# Fitting a nanobody to an anti-sigma factor antagonist

How does a binder cover greasy side chains while satisfying the charges beside them? That is the problem on this largely helical face of an anti-sigma factor antagonist from a Clostridia bacterium, where isoleucine, leucine and valine lie among lysine, arginine and small polar residues.

Target sequence: MIRIEHRQDRLVVFLEGELTFYNSSEIKEQIKREITGNEEQLILEFSGLTMIDSSGVGIIISLLKKMNGKDLVVVAPPPKIARVLEITRINQIVPIVGTLDEAYQK

Starting nanobody: DVQLVESGGGLVQAGGSLGLSCAASGTINDDDVMGWYRQAPGKQREMVATSIDERNFKYADSAKGRFTISRDNAKNTVYLQMNSLKPEDTAVYYCNYMDYSGGPPPQDYWGQGTQVTVSS

In silico complex, binder last:
């Protein structure tokens, strides 16, 4: 399940459940439709995620490319999810922070 | 299967410049990321610069302002222009190709490395 909020110049996306091969393309397109070009930051709030696979990780790269140099931040990945982001080296190209307030201070 | 060929390393005096290039061949996917890493003797391999695509780049703090990464998708080639080189930049520089489109884990490819030596 996905919830998208426009907060000033930010797009905040809350993800719950799984982000996997079965749903990643649909979720990607839903988020992309909300990116108008006026956003300075995309926030992916991961606290409700239970599972991510390589297709889900690939969405982060695709969205980063869509942001075209604007900021993308991952917030509050649960420990299992955070380990996947580390193994795949997403943590080296996308900031991962613990709270929305930390993402806002970027 | 991806093969990476690095070139451009060598010996240079402090303050000098070198350009590195890395051509990728084989099975190339849209959700790839290419970059440059380096490893000095007795140290762990560290990221220097990453090219997400032709327009989106990330730099290690040690590289900002001195190094410029660029990417030519038509040639599947990534470049690293290194200016104002310092002795602490001495390392083996590795090209990396990471394919995020595959199943877990993502496929990770490395070049054989090119030596950069900066004399004082």

Structures and outcomes alike are computed: a model's score for the predicted interface decides each comparison, with no assay involved.

Each round mutates the template, the best design so far. Numbering is sequential along each chain, not by an antibody scheme. Target residues are marked as such; all others belong to the nanobody, whose binding loops are CDR1, CDR2 and CDR3.

## Round 1: T50S, N56G, N96K

In CDR2, T50 touches target I93, while N56 meets target N68 and hydrogen-bonds to the target's G69 backbone. N96 in CDR3 hydrogen-bonds to target R89. What follows from two shorter side chains and a lysine?

Prediction: The variant is far inferior by the score, and the model cannot place it confidently. Lysine may repel target R89, but the two truncations could also be responsible.

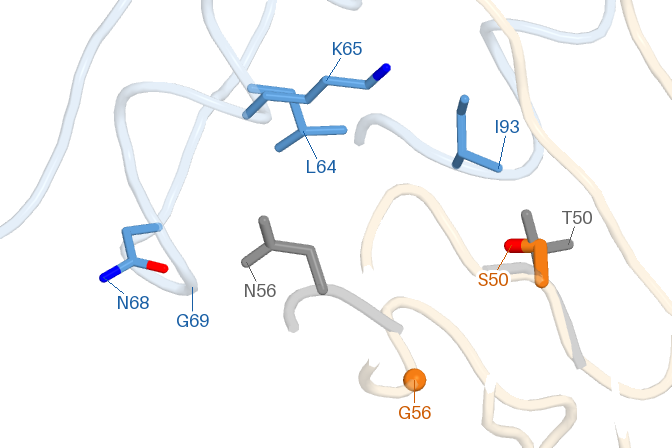
N56G and T50S, laid onto the earlier pose, near target N68, G69 and I93, with old side chains gray, new ones orange and target residues blue. Each close-up shows one of several predicted models, with close polar atoms joined by dashes; some don't hold up in repeat predictions, and the text doesn't count them.

## Round 2: D53E, Y100I

D53 in CDR2 rests against target K65. Y100 in CDR3 covers target V57, I61, T88 and I90 and hydrogen-bonds to that threonine's backbone. Can a longer acid and an isoleucine do these jobs?

Prediction: This pair is inferior, with no reliable pose to inspect. Isoleucine may be too small to replace the ring, though D53E could contribute.

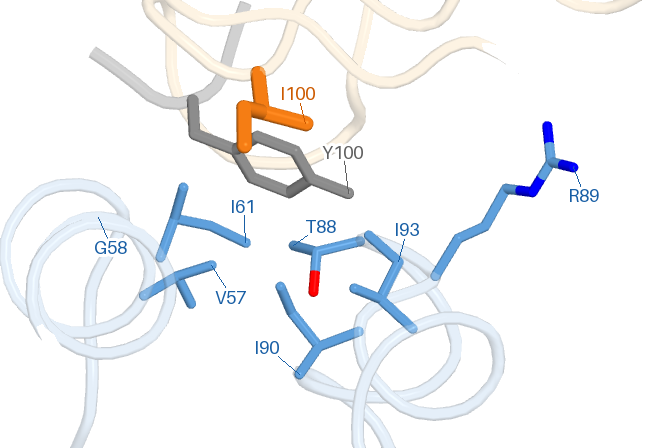
Y100I near target V57, I61, T88 and I90.

## Round 3: P104S, P106Y

Two CDR3 prolines touch the target, P104 at its S54 and P106 at its T88. What happens when they become serine and tyrosine?

Prediction: The score rates this design superior, and it becomes the template. Y106 spans both target residues, and the S104 backbone hydrogen-bonds to target S54 as G102 loses its bond there. Unlike proline, serine has a backbone NH to offer, while tyrosine adds surface; either could help.

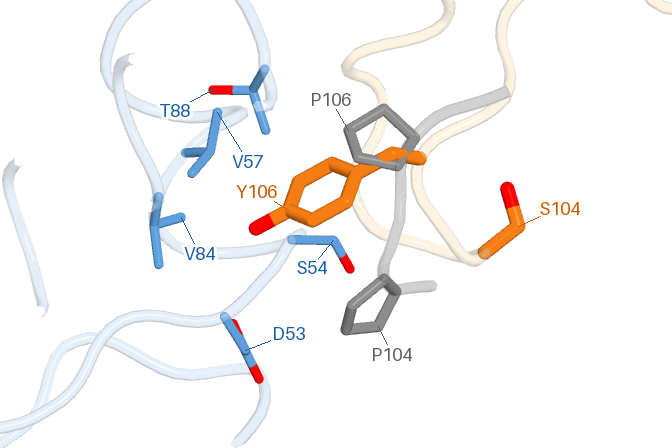
P106Y and P104S near target S54 and T88.

## Round 4: I52L, Y100R, Y106L

I52 in CDR2 contacts target L64, K65 and I93. Y100 covers the hydrophobic patch around target I61, and Y106 spans target S54 and T88. How do two leucines and an arginine fare?

Prediction: They are far inferior, and the pose shifts. L52 gains a backbone hydrogen bond to target K65 and L106 touches target S54 and V57, but R100 finds no lasting contact. A charge probably suits that patch poorly, although it is not tested alone.

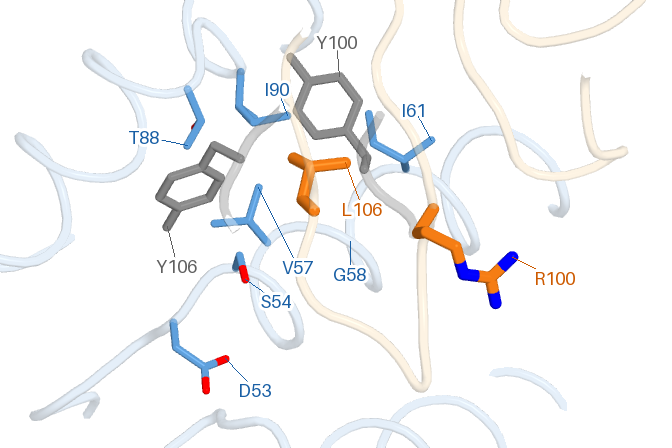
Y100R and Y106L near target S54, V57, I61 and T88.

## Round 5: T50Y, K58M, Y106F

In CDR2, T50 now only grazes target I93, and K58 lies against it. Y106 touches target S54 and T88. Does more hydrophobic surface help?

Prediction: By the score, the result is inferior. Y50 and M58 both reach target I93, but I52 loses it, and F106 keeps only target T88. The D32 salt bridge to target K65 and the framework Y37 hydrogen bond to target R89 disappear, perhaps outweighing the added packing.

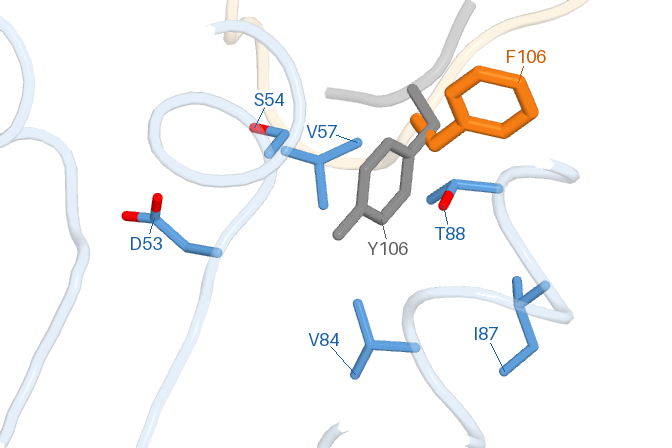
Y106F near target S54 and T88.

## Round 6: D30E, N56S, Y100F

D30 in CDR1 hydrogen-bonds through its backbone to target K65. N56 bonds to the target's G69 backbone, and Y100 to its T88 backbone. What do a longer acid, a shorter polar residue and a ring without a hydroxyl bring?

Prediction: Together they prove inferior. E30 keeps its bond, and F100 still covers the patch without a hydrogen bond, but S56 scarcely reaches the target and D32 loses its salt bridge. The lost polar contacts may explain the decline.

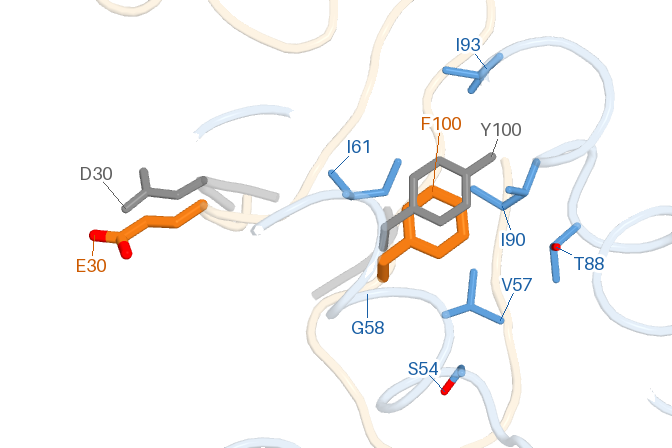
Y100F and D30E, with target V57, G58, I61 and I90.

## Round 7: Y100W, D108W

Y100 lies across the hydrophobic patch, and D108, also in CDR3, forms a salt bridge with target R89. Is there room for two tryptophans?

Prediction: The design is far inferior to the template, and its pose moves. W100 touches only target G58, while W108 lies against target T88 and R89 with no charge to offer. Excess bulk and the missing salt bridge are both plausible causes.

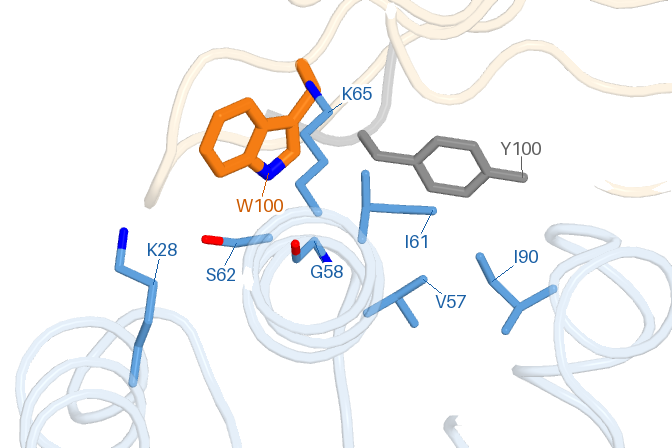
Y100W near target V57, G58 and I61.

## Round 8: Y100F, Y106F

Y100 gives its hydrogen bond to the target's T88 backbone, and Y106 touches target S54 and T88. What if both rings lose their hydroxyls?

Prediction: This version is superior and becomes the template. F100 covers target V57, G58, I61, T88 and I90, F106 stays on target T88, and D31 replaces D32 as the salt-bridge partner of target K65. Both mutations appeared in inferior designs, so their company evidently matters. The ring at 100 seems more important than its hydroxyl.

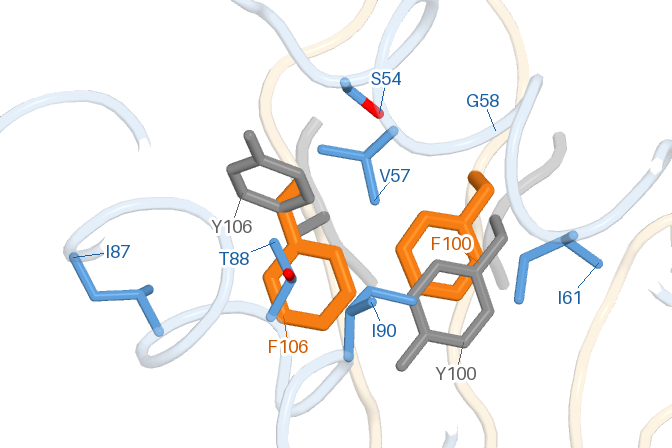
Y100F and Y106F near target V57, G58, I61 and T88.

## Round 9: D31F, D53E

Target K65 pairs with D31 in CDR1 and touches D53 in CDR2. How does it take to phenylalanine and glutamate?

Prediction: The score places the variant far below the template. F31 has no stable partner, while E53 still touches the lysine. D32 resumes the salt bridge, so lost charge pairing is an incomplete explanation; I52 and N56 also lose contacts, with target L64 and N68 respectively.

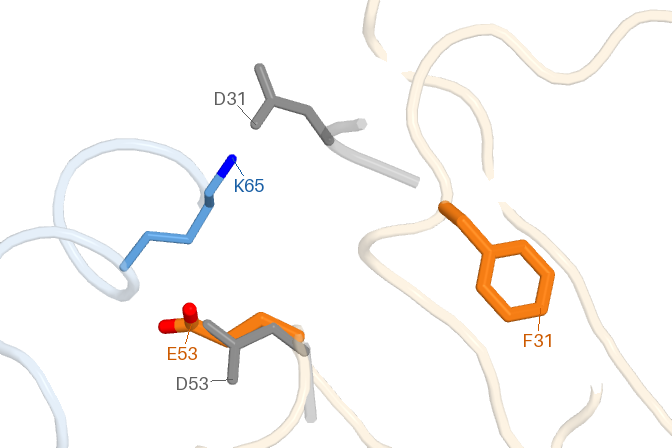
D31F and D53E near target K65, with the old binder laid onto the new pose.

## Round 10: G102N, G103I, F106L

In CDR3, G102 brushes target F21 and S55, the G103 backbone hydrogen-bonds to target S55, and F106 rests on target T88. What comes of filling out the glycines and trading the ring for leucine?

Prediction: The outcome is far inferior. Both new backbones at 102 and 103 bond to target S54, and I103 reaches target F21. L106 keeps target T88, but F100 loses it. The loop may need glycine's unusual backbone angles at 102, or the ring at 106.

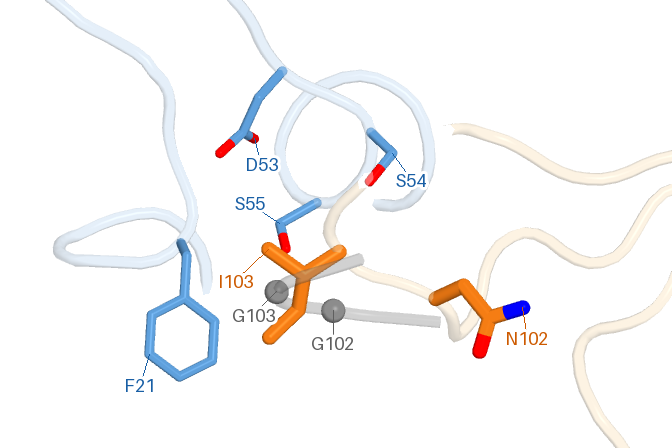
G103I and G102N near target F21, S54 and S55.

## Round 11: I52V, R55E

I52 contacts target L64, K65 and I93, while R55, also in CDR2, hardly touches target N68. Do a smaller side chain and a reversed charge matter?

Prediction: The pair is inferior by the score. V52 no longer reaches target I93, E55 stays peripheral, and N56 stops packing against target N68. Valine may underfill its place, though the charge reversal cannot be excluded.

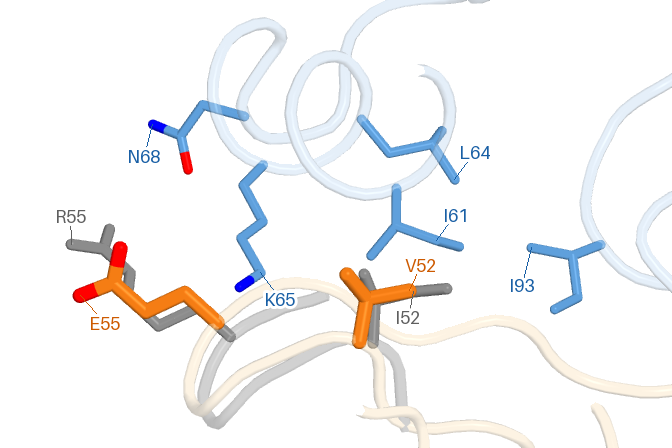
I52V and R55E near target L64, K65, N68 and I93.

## Round 12: D31E, F106P

D31 pairs with target K65, and F106 lies on target T88. What happens with a longer acid and the original proline?

Prediction: A far inferior design results. E31 switches its salt bridge to target K28 and also meets target G58 and S62, while P106 touches target S54 and T88. These new contacts do not explain the drop; leaving target K65 or losing the ring might.

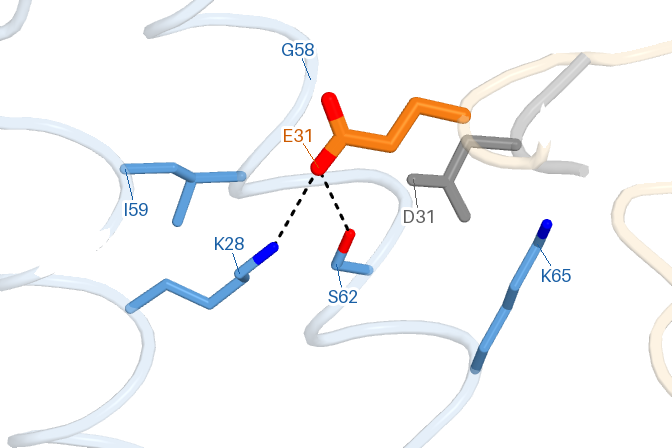
D31E near target K28, G58, S62 and K65.

## Round 13: M98Q, F106Y

M98 in CDR3 only skims target T88, R89 and I93, and F106 contacts target T88. How do two more polar side chains compare?

Prediction: They are superior, and both enter the template. Q98 hydrogen-bonds to the target's T88 backbone, while Y106 keeps the ring's contact. Glutamine plausibly supplies the backbone partner that F100 cannot, though the pair shares the credit.

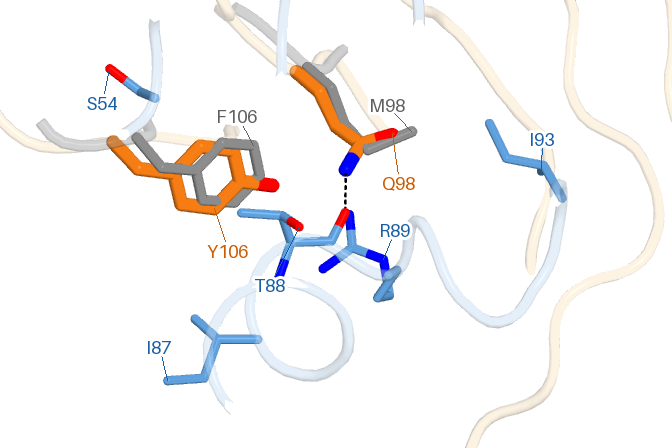
F106Y and M98Q near target T88 and R89.

## Round 14: F100Y, G102L

F100 covers target V57, G58, I61 and T88, and G102 lies lightly by target F21, S54 and S55. What do a restored hydroxyl and a leucine change?

Prediction: By the score, this is far inferior. Y100 regains its bond to the target's T88 backbone and L102 touches target S55, but Y37 and N96 both lose hydrogen bonds to target R89. Added bulk may displace the loop at the arginine's expense.

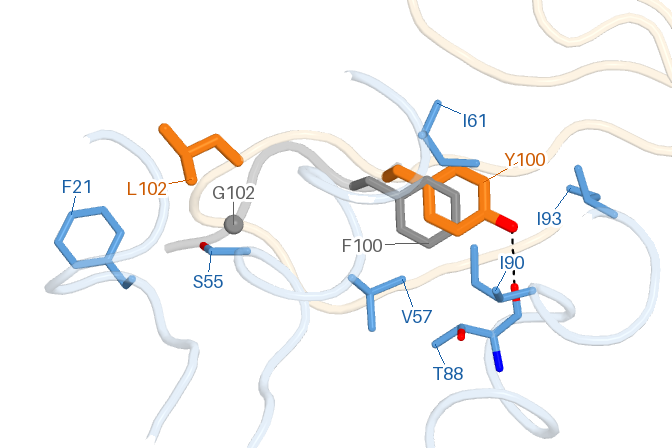
F100Y and G102L near target S55, I61 and T88.

## Round 15: V33F, G103Y

V33 in CDR1 sits against target I61, and G103 now just brushes target F21 and S55. Can these positions hold aromatic rings?

Prediction: The variant is far inferior, and its placement is uncertain. Crowding beside target I61 is one possibility and a distorted CDR3 another, but there are no dependable contacts to decide between them.

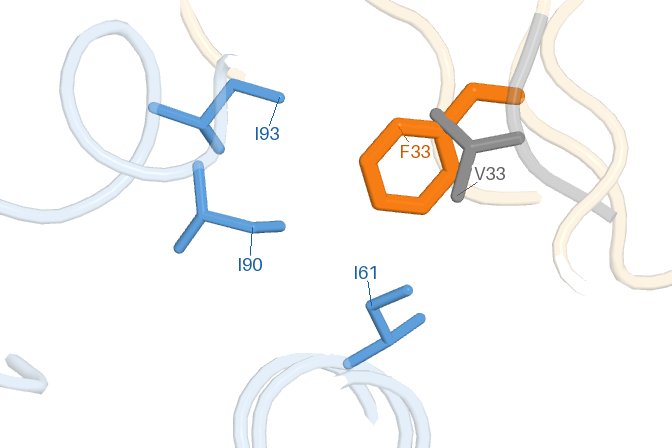
V33F near target I61, I90 and I93.

## Round 16: D30N, N56S

D30 now makes only slight contact with target K65. N56 hydrogen-bonds to target N68 and the target's G69 backbone. What follows from neutralizing one and shortening the other?

Prediction: The score finds the design inferior. N30 remains marginal, and S56 holds no consistent contact. As in round 6, serine appears too short for this edge, though the lost charge may also count.

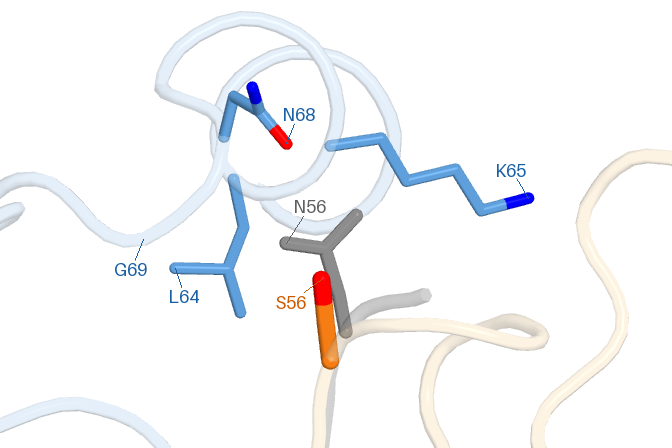
N56S near target K65, N68 and G69.

## Round 17: Y106L, D108A

Y106 rests on target T88, and D108 pairs with target R89. Will leucine and alanine serve?

Prediction: This combination is far inferior. L106 touches target S54 and T88, but A108 hardly reaches the arginine, which also loses its hydrogen bonds from Y37 and N96. The acid probably organizes that network, although the ring's removal may add to the loss.

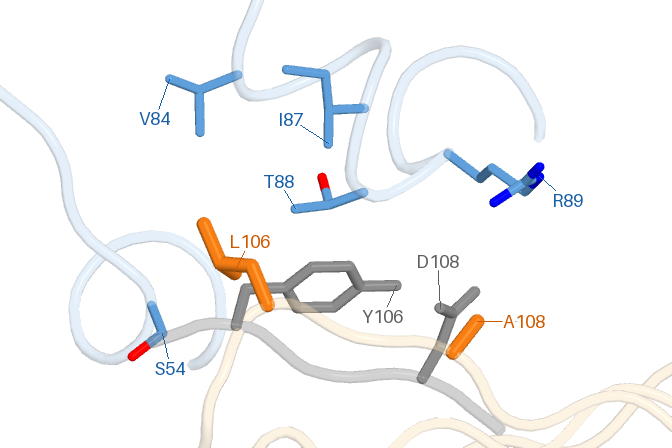
Y106L and D108A near target S54, T88 and R89.

## Round 18: D30E, F100Y, G102H

D30 grazes target K65, F100 covers the hydrophobic patch, and G102 skims target F21, S54 and S55. What do three larger, polar side chains achieve?

Prediction: The trio is inferior. The E30 backbone bonds to target K65, Y100 bonds to the target's T88 backbone, and H102 touches target F21 and S55 and bonds to target S24. Yet Y37 loses target R89, echoing round 14 and suggesting that gains at the loop tip can cost contacts elsewhere.

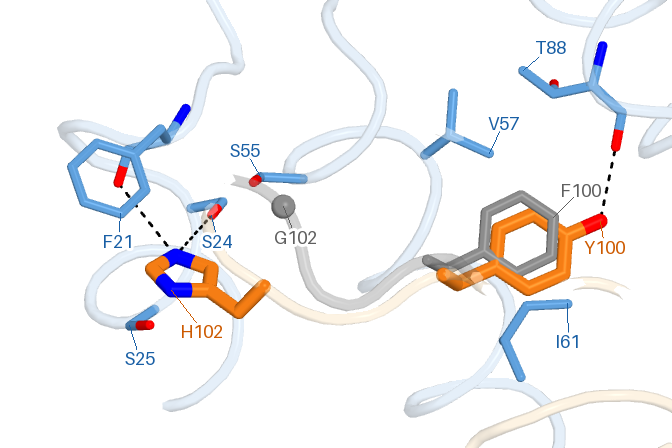
F100Y and G102H near target F21, S24, S55 and T88.

## Round 19: I52L, K58Y, G103P

In CDR2, I52 contacts target L64 and K65, and K58 contacts target I93. G103 lies loosely near target F21 and S55. How do leucine, tyrosine and proline compare?

Prediction: The design is superior by the score, and all three mutations are kept. L52 adds target I61 and a backbone hydrogen bond to target K65, Y58 lies on target I93, and P103 meets target F21, although N56 loses its hydrogen bonds. Better hydrophobic fit and a stiffer loop are plausible reasons, but no mutation is isolated.

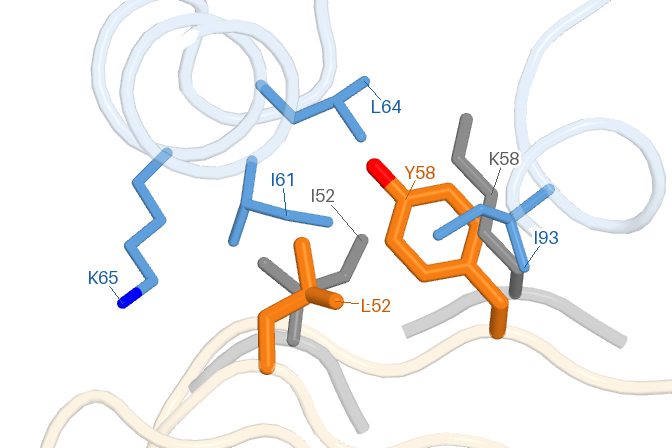
I52L and K58Y near target I61, L64, K65 and I93.

## What this target wants

The round 19 design is the overall best, far superior to the start by the score and with a confidently predicted interface. It carries I52L, K58Y, M98Q, Y100F, G103P, P104S and P106Y.

Final nanobody: DVQLVESGGGLVQAGGSLGLSCAASGTINDDDVMGWYRQAPGKQREMVATSLDERNFYYADSAKGRFTISRDNAKNTVYLQMNSLKPEDTAVYYCNYQDFSGPSPYQDYWGQGTQVTVSS

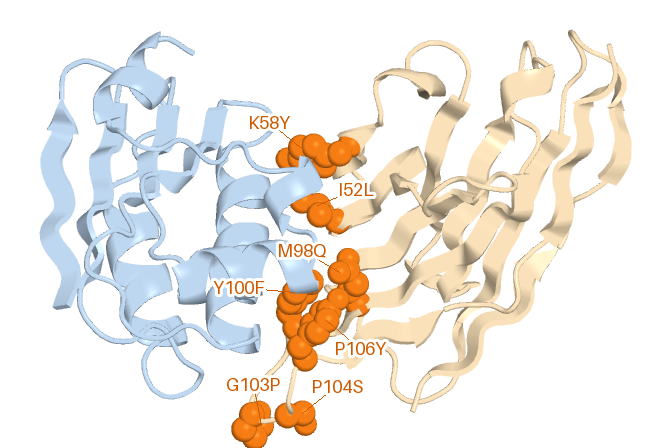
The whole final complex, with the target pale blue, the binder pale orange and side chains that differ from the start as orange spheres.

The predictions favor a hydrophobic center: phenylalanine at 100 over target V57, G58 and I61, with V33 and L52 also meeting that isoleucine. Around it they favor an aromatic ring at 106 on target T88, tyrosine at 58 on target I93, and proline at 103 against target F21.

They also favor well-placed polar partners. D31 pairs with target K65, Q98 bonds to the target's T88 backbone, and D108, N96 and Y37 surround target R89.

Since mutations always come in groups, the cautions are inferences. The predictions disfavor designs with isoleucine, arginine or tryptophan at 100, leucine or proline at 106, a replacement for glycine at 102, a shortened residue at 56, or no acid at 108. Above all, they favor added packing that leaves the partners of target K65 and R89 in place.